Designing a minibinder against an Acidobacteriota metallophosphoesterase

This site on an Acidobacteriota metallophosphoesterase poses a problem of mixed chemistry. Its loops and helices present greasy valines, prolines and tryptophans alongside polar histidines and many positively charged arginines. A binder has to fit a surface where some parts shed water readily and others need polar partners.

Target sequence: MKQNVLTRLRNRRTHRPLLRQQLRALVTTAAIEAHHFEVTRFPIRLSKLPRAFDGLKLAQLSDIHHSPFLSEAEILQAVHYTNALQPDLIALTGDYISHSPEYIPGVTRALGELRAPLGVFAILGNHDHWTDGERMAAALRDAGITVLINEHVTVHHQDAHIKLLGIDDMVVKRDDLAAALVGTTEDETRILLSHNPAIIREAARAKIDLVLSGHTHGGQINWRLLTGRPERRRWLQRRSRRLLRGYAAVDDTQIYVNRGLGTVVVPLRYGCSPEITLMELQAT

Starting binder, 63 residues with two helices: MDFDDDDDDDEEELEEEFKRDKLKFKFEKLMEKLYKEWKKNNGNPESLIELLELMLLFQYENF

Predicted complex (target, then binder):
């Protein structure tokens, strides 16, 4: 059975110069892909959506990870592309920084240029909390962004409304969906921002209509595409029943898991381009 | 699928997943530091490629 290039390089005795050339080409391709974002556009049908919201454009950015791996200038470019899509509403789903609060000013300067008539709304991710969650939230608010922490807001449009909920991060055990739900009803359209997609079962039990999440970076490296074999992450998050990226539904609850803009561990992406998402909400 | 869910087993797996996220965070900090050292030392493109090769191979074996 033939071994892939990564396995052969681990076993360095056999084909070093040729395999090294193949690895270099792979790394170069993945380094380029990590900085070439994709705009993903699709409709989302919501059965309770008021007709006034039919055709409403909801943009999502996630997992920016301002760091040595993704500059303020690159983030600003993504912001300008997002504004050019003319979204009505923008959701920011956490992990704006990676490991240092020194990156908070740069990411908030860039994000402060986002424009949407119905508002820009943010939740925090686990990296924000592990770094400095209070400072991250304060900086987002100072930039004119509404930060949701286990609460909701009512988004009004043309004598109708939807509920936009935001919970705090599950990894750091600060989430409280029950608190966010207080003052909402199942008859309303309820959209939940959750950094971690693991909320999906609880959200489905609560009959949330749409969950927007990030956290996974879409896996960053598509190991099946790269190696022809499934991922080998025994001690890391790896679940066949977990959505790594894209769209799914549990009962009547829909979820989208954004691939993110930035990278962690290694500044490489392969078969998993960074993503700006534009969803068109549709009444039925 | 939600049909095979034992809530206790799912909660234990989720907890282990969160612990691994925190361990991964420590690894990420180390990798970022190595990348910053590369940049500080005149950013030779050949040494960047070698660094990224090692990081990718490590991620393949462990993540």

All structures and binding changes here are computational predictions, unconfirmed by measurement. Each round makes replacements in the reference, the best binder so far, and is compared with it.

Round 1. What is the verdict on Y35S? Prediction: strongly detrimental. Binder Y35, in the first helix, rests against target P68, F69 and P267. With serine, no reliable complex emerges, suggesting that this nonpolar patch needs more cover than a small polar side chain provides. The starting design remains the reference.

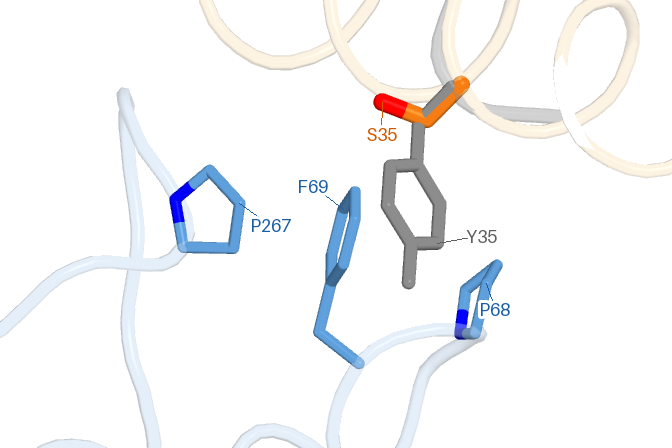
Y35S beside target P68, F69 and P267, with the old side chain gray, the new one orange and target residues blue. Here and below, any dashes link polar atoms that lie close in one sampled model; the discussion ignores those that don't recur across predictions.

Round 2. Are D10Q, E13D and F63Y together harmful or helpful? Prediction: harmful, apparently. In the binder's first helix, Q10 trades a salt bridge to target R201 for a hydrogen bond and packing, while D13 only grazes target R242. At the binder's tail, F63 brushes target W235, L236 and V265, whereas Y63 lies against target W223. Binder E61 also loses its salt bridge to target R10. No single replacement can be blamed, and none is kept.

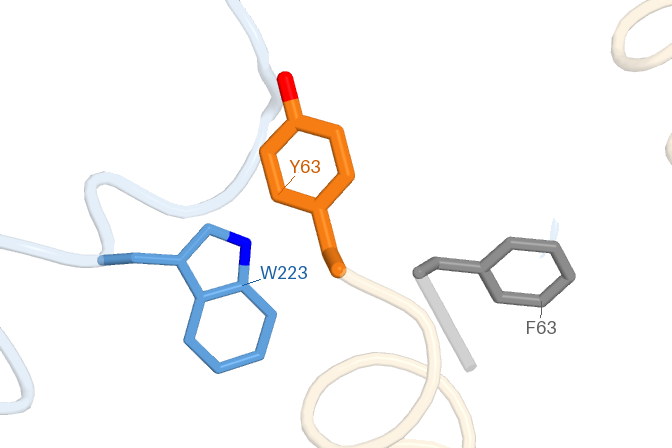
F63Y near target W223, with the old binder laid onto the new pose.

Round 3. What would you expect from M55G? Prediction: stronger binding, probably. Binder M55, in the second helix, presses on target V266; glycine only skims target V265 and V266. Some contacts fade, including binder Q59 with target W223, but binder I49, L52 and F58 gain packing on target V27, V266 and V265, respectively. Removing the side chain may let its neighbors settle closer. This design becomes the reference.

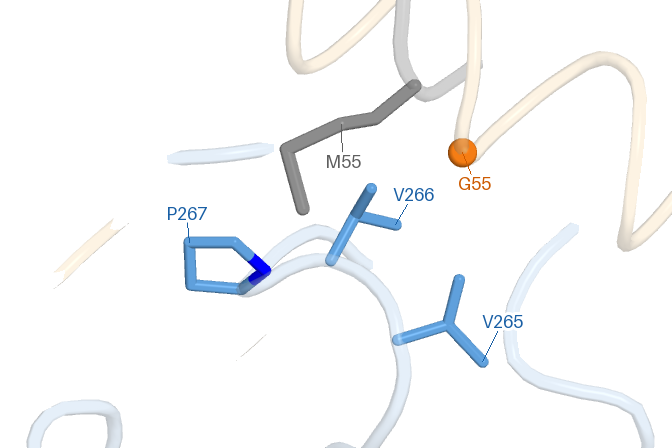
M55G beside target V265, V266 and P267.

Round 4. Should F25Y be a priority? Prediction: no particular reason, as binding is about unchanged. Either ring at this position in the binder's first helix lies against target H99, H127 and W130. The shared aromatic face probably does the work, with the hydroxyl adding little. The reference keeps F25.

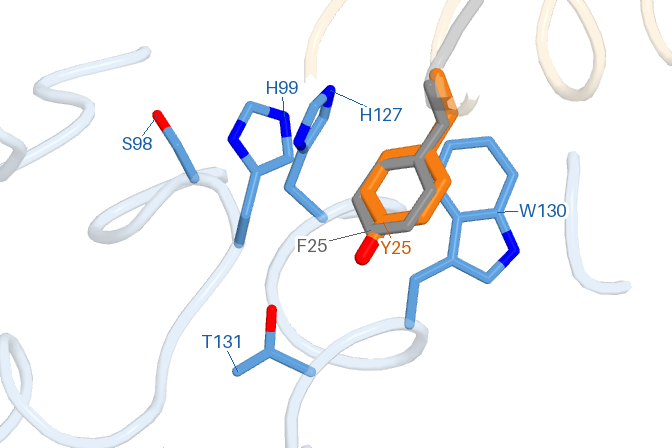
F25Y among target S98, H99, H127, W130 and T131.

Round 5. What is the verdict on D10S? Prediction: neutral. Serine in the binder's first helix gives up the salt bridge to target R201 and finds no lasting partner. Meanwhile, binder E53 pairs with target R20, and binder E17 parts from target R242. The R201 bridge seems dispensable here, perhaps because water competes for both charges. The reference stands.

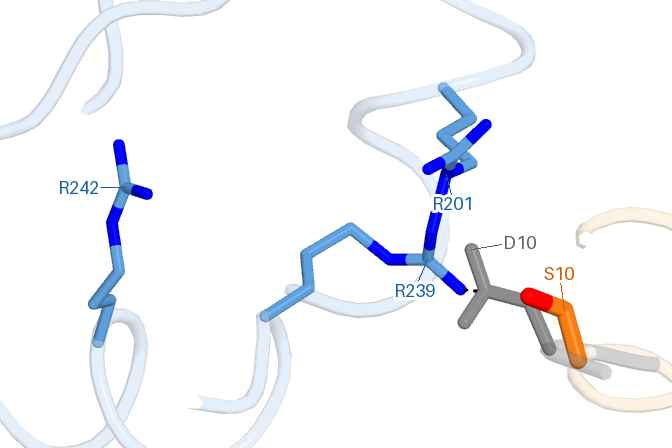
D10S near target R201, R239 and R242.

Round 6. Are D21L, Y35R and L52I together harmful or helpful? Prediction: very harmful, apparently. No dependable pose is found. In the reference's first helix, D21 hydrogen-bonds to target H215 and Y35 covers target P68, F69 and P267; in its second, L52 meets target V27, V266 and L268. Leucine cannot make that hydrogen bond, arginine brings charge to a nonpolar patch, and isoleucine changes the branching. Losing Y35 could suffice, given round 1, but the effects are not separated. All are discarded.

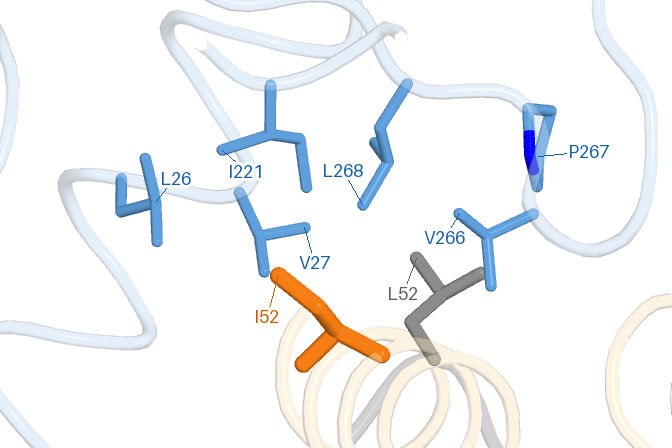
L52I among target L26, V27, I221, V266, P267 and L268.

Round 7. What would you expect from D4N? Prediction: roughly unchanged binding. Neither side chain, in the binder's opening loop, holds on to the target, which may explain why the charge matters little. Salt bridges appear elsewhere, such as binder D10 with target R239, without a net benefit. D4 stays.

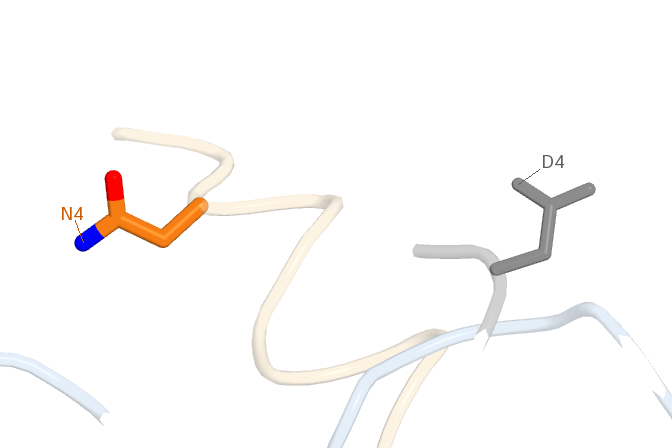
D4N with the old binder laid onto the new pose and no target residue close enough to draw.

Round 8. Should the combination E16Y, K29R and G55M be a priority? Prediction: no, binding falls. In the binder's first helix, position 16 remains without a partner and position 29 still leans on target H99. The restored methionine meets target V266, the pose moves, and the packing that binder I49, L52 and F58 gained in round 3 disappears. That reversal makes methionine the likeliest cause, although the other replacements may contribute. The reference is retained.

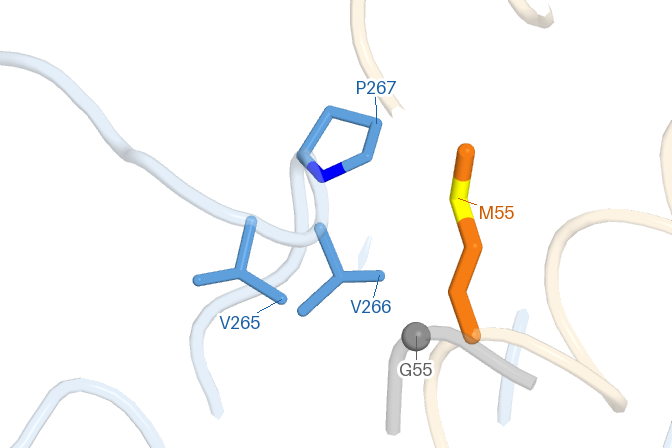
G55M beside target V265, V266 and P267.

Round 9. What is the verdict on K24P? Prediction: neutral. Neither residue at this position in the binder's first helix keeps a steady hold on the target. The binder repositions: its F27 reaches target V5 and L9 and its L30 reaches target L6, while its I49 and F58 leave target V27 and V265. Proline usually disturbs a helix, but gains and losses may cancel here. K24 stays.

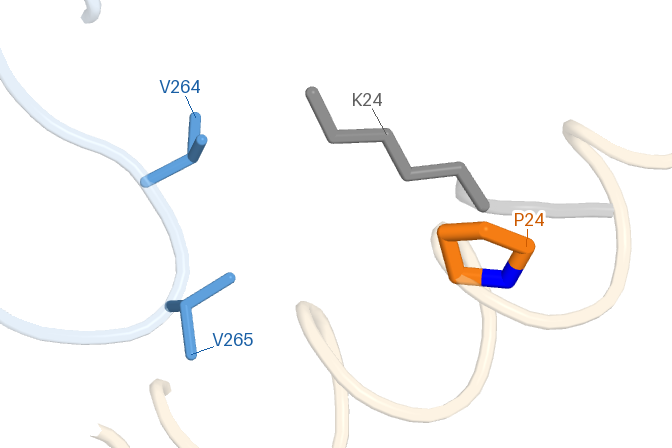
K24P near target V264 and V265.

Round 10. Is E32Q harmful or helpful? Prediction: neither, apparently. Binder E32, in the first helix, touches target P68 and H99 and hydrogen-bonds to the latter. Glutamine instead bonds to target S67 and lies against target F69 and H99. A polar side chain of this length seems adequate with or without charge. The reference is unchanged.

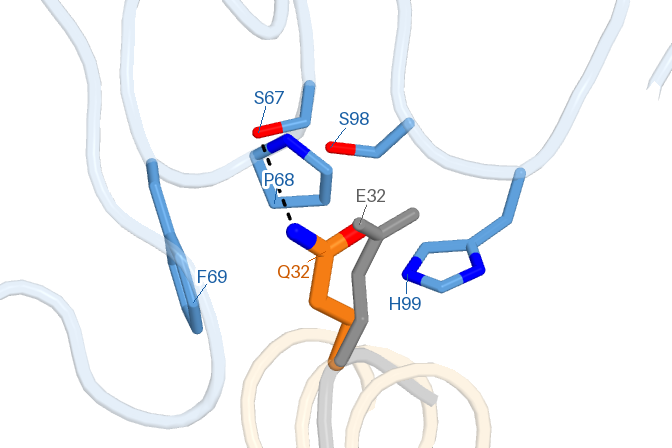
E32Q among target S67, P68, F69, S98 and H99.

Round 11. What would you expect from E15K, F25I and G55R together? Prediction: much weaker binding, likely. The complex no longer has a credible pose. In the binder's first helix, E15K puts a like charge where there was a salt bridge to target K173, and F25I removes the ring facing target H99, H127 and W130. In the second, G55R adds bulk and charge beside target V265 and V266. Any of these could be responsible, and none is carried forward.

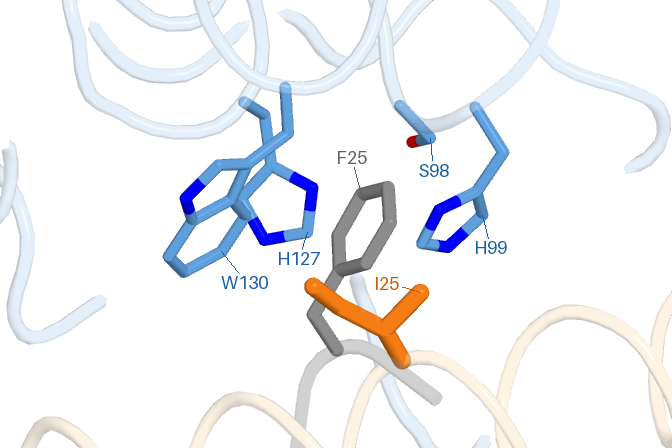
F25I among target S98, H99, H127 and W130.

Round 12. Should the combination F3Y, E28T and L52F be a priority? Prediction: yes, binding rises. Binder position 3, previously unengaged in the opening loop, makes a backbone hydrogen bond to target R201. In the first helix, binder T28 still touches target V264 but exchanges glutamate's hydrogen bond to target H127 for one to the backbone of target V265. In the second, binder F52 keeps leucine's contacts with target V27, V266 and L268 and adds P267.

The pose also moves. A broader ring and an uncharged threonine plausibly suit this nonpolar stretch, but the credit belongs to the set, which enters the reference together.

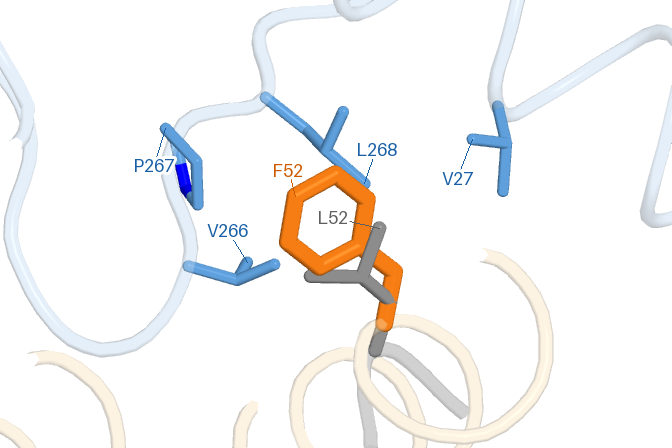
L52F among target V27, V266, P267 and L268.

Round 13. What is the verdict on E50D? Prediction: beneficial. Binder E50, in the second helix, merely brushes target R13, whereas aspartate forms a salt bridge with target R20. Binder I49 also settles against that arginine, binder M31 meets target F69, and binder D7 pairs with target R201. Since the charge is the same, the shorter side chain may simply place it better. D50 joins the reference.

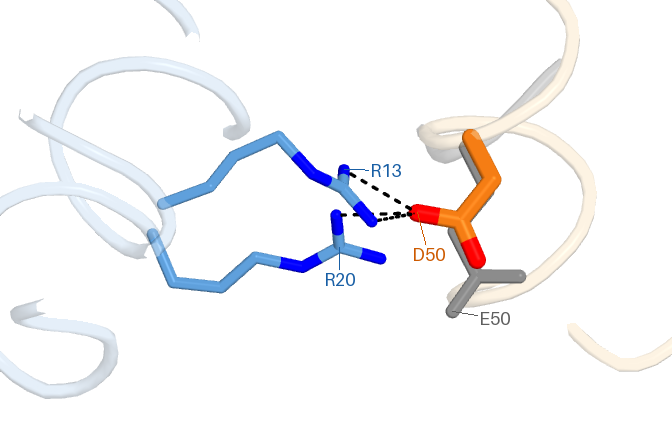
E50D near target R13 and R20.

Round 14. Is E17D harmful or helpful? Prediction: neither, apparently. This position in the binder's first helix swaps packing on target W235 for a salt bridge to target R242. Binder L14 leaves target A198 and binder E53 loses its bridge to target R13, so the exchange may come out even. E17 stays.

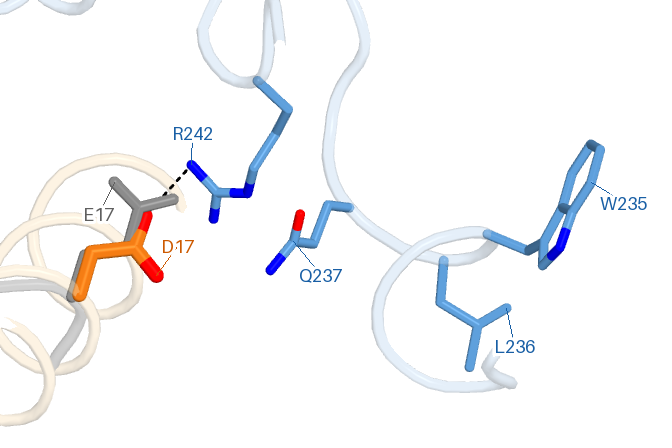
E17D near target W235, L236, Q237 and R242.

Round 15. What would you expect from M1L? Prediction: roughly unchanged binding. The binder's first residue has no persistent target contact in either form, so swapping nonpolar side chains probably matters little. Binder E53 loses its bridge to target R13 at no evident cost. The reference keeps M1.

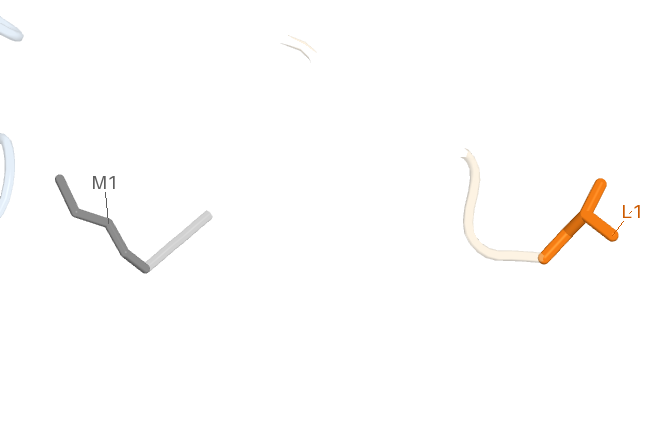
M1L with the old binder laid onto the new pose and no target residue near enough to draw.

Round 16. Should D5R be a priority? Prediction: no particular reason, as binding barely moves. Binder D5, in the opening loop, pairs with target R201 in the starting design but is unengaged in the reference, as is the new arginine. That probably makes the charge reversal tolerable, although binder E17 slips off target W235. D5 stays.

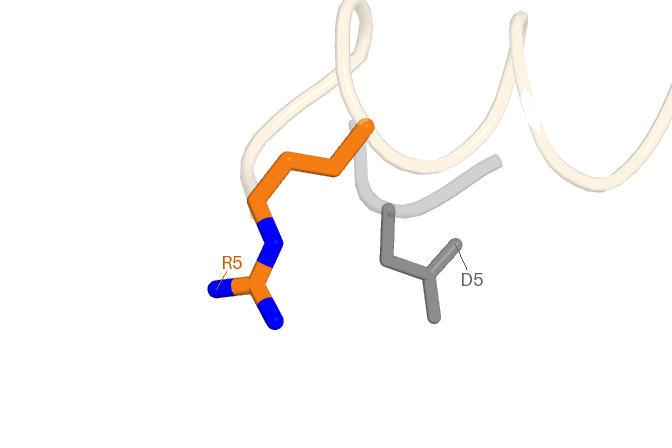
D5R with the old binder laid onto the new pose and no target residue within drawing range.

Round 17. What is the verdict on L56E? Prediction: strongly detrimental. Binder L56, in the second helix, nestles against target I221, W223 and L268. Glutamate keeps only W223 of these and forms a salt bridge with target R233 as the pose changes. The new ion pair evidently fails to repay the lost nonpolar packing. L56 stays.

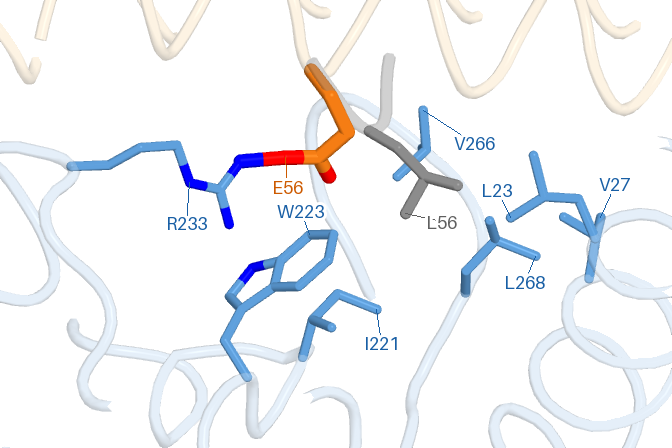
L56E among target L23, V27, I221, W223, R233, V266 and L268.

The best design is the reference from round 13. It carries F3Y, E28T, E50D, L52F and M55G, and is predicted to bind far better than the start, with a confidently modelled interface.

Final sequence: MDYDDDDDDDEEELEEEFKRDKLKFKFTKLMEKLYKEWKKNNGNPESLIDLFELGLLFQYENF

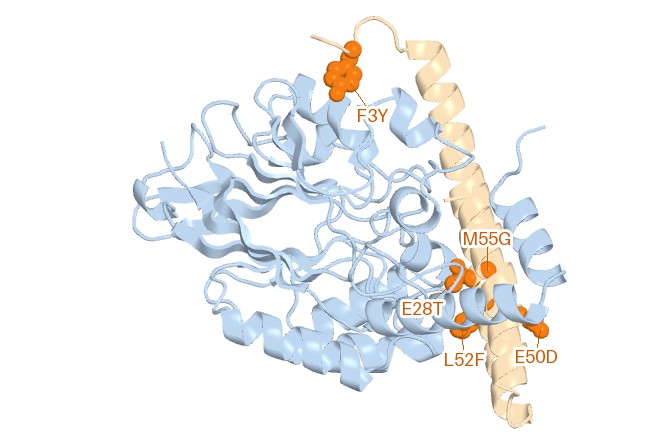
The whole final complex, with the target pale blue, the binder pale orange and side chains that differ from the start as orange spheres.

The predictions favor a binder that covers this target's nonpolar patches. The clearest cases are binder Y35 over target P68 and F69, and binder L56 against target I221, W223 and L268. Glycine is preferred to methionine at binder position 55, beside target V265 and V266. Binder F52 and T28 appear to suit the same target loop, though they are tested only together and with Y3. Either phenylalanine or tyrosine serves at binder position 25, facing target H99, H127 and W130.

Among the charges, the predictions favor binder D50 paired with target R20. Binder E15 with target K173 and binder D21 with target H215 persist in the final model, but neither is tested alone. The binder's opening loop and positions 10, 17 and 32 tolerate the single replacements tried. The models argue against a small polar residue at binder position 35, bulk at 55, and giving up nonpolar packing at 56 for a salt bridge.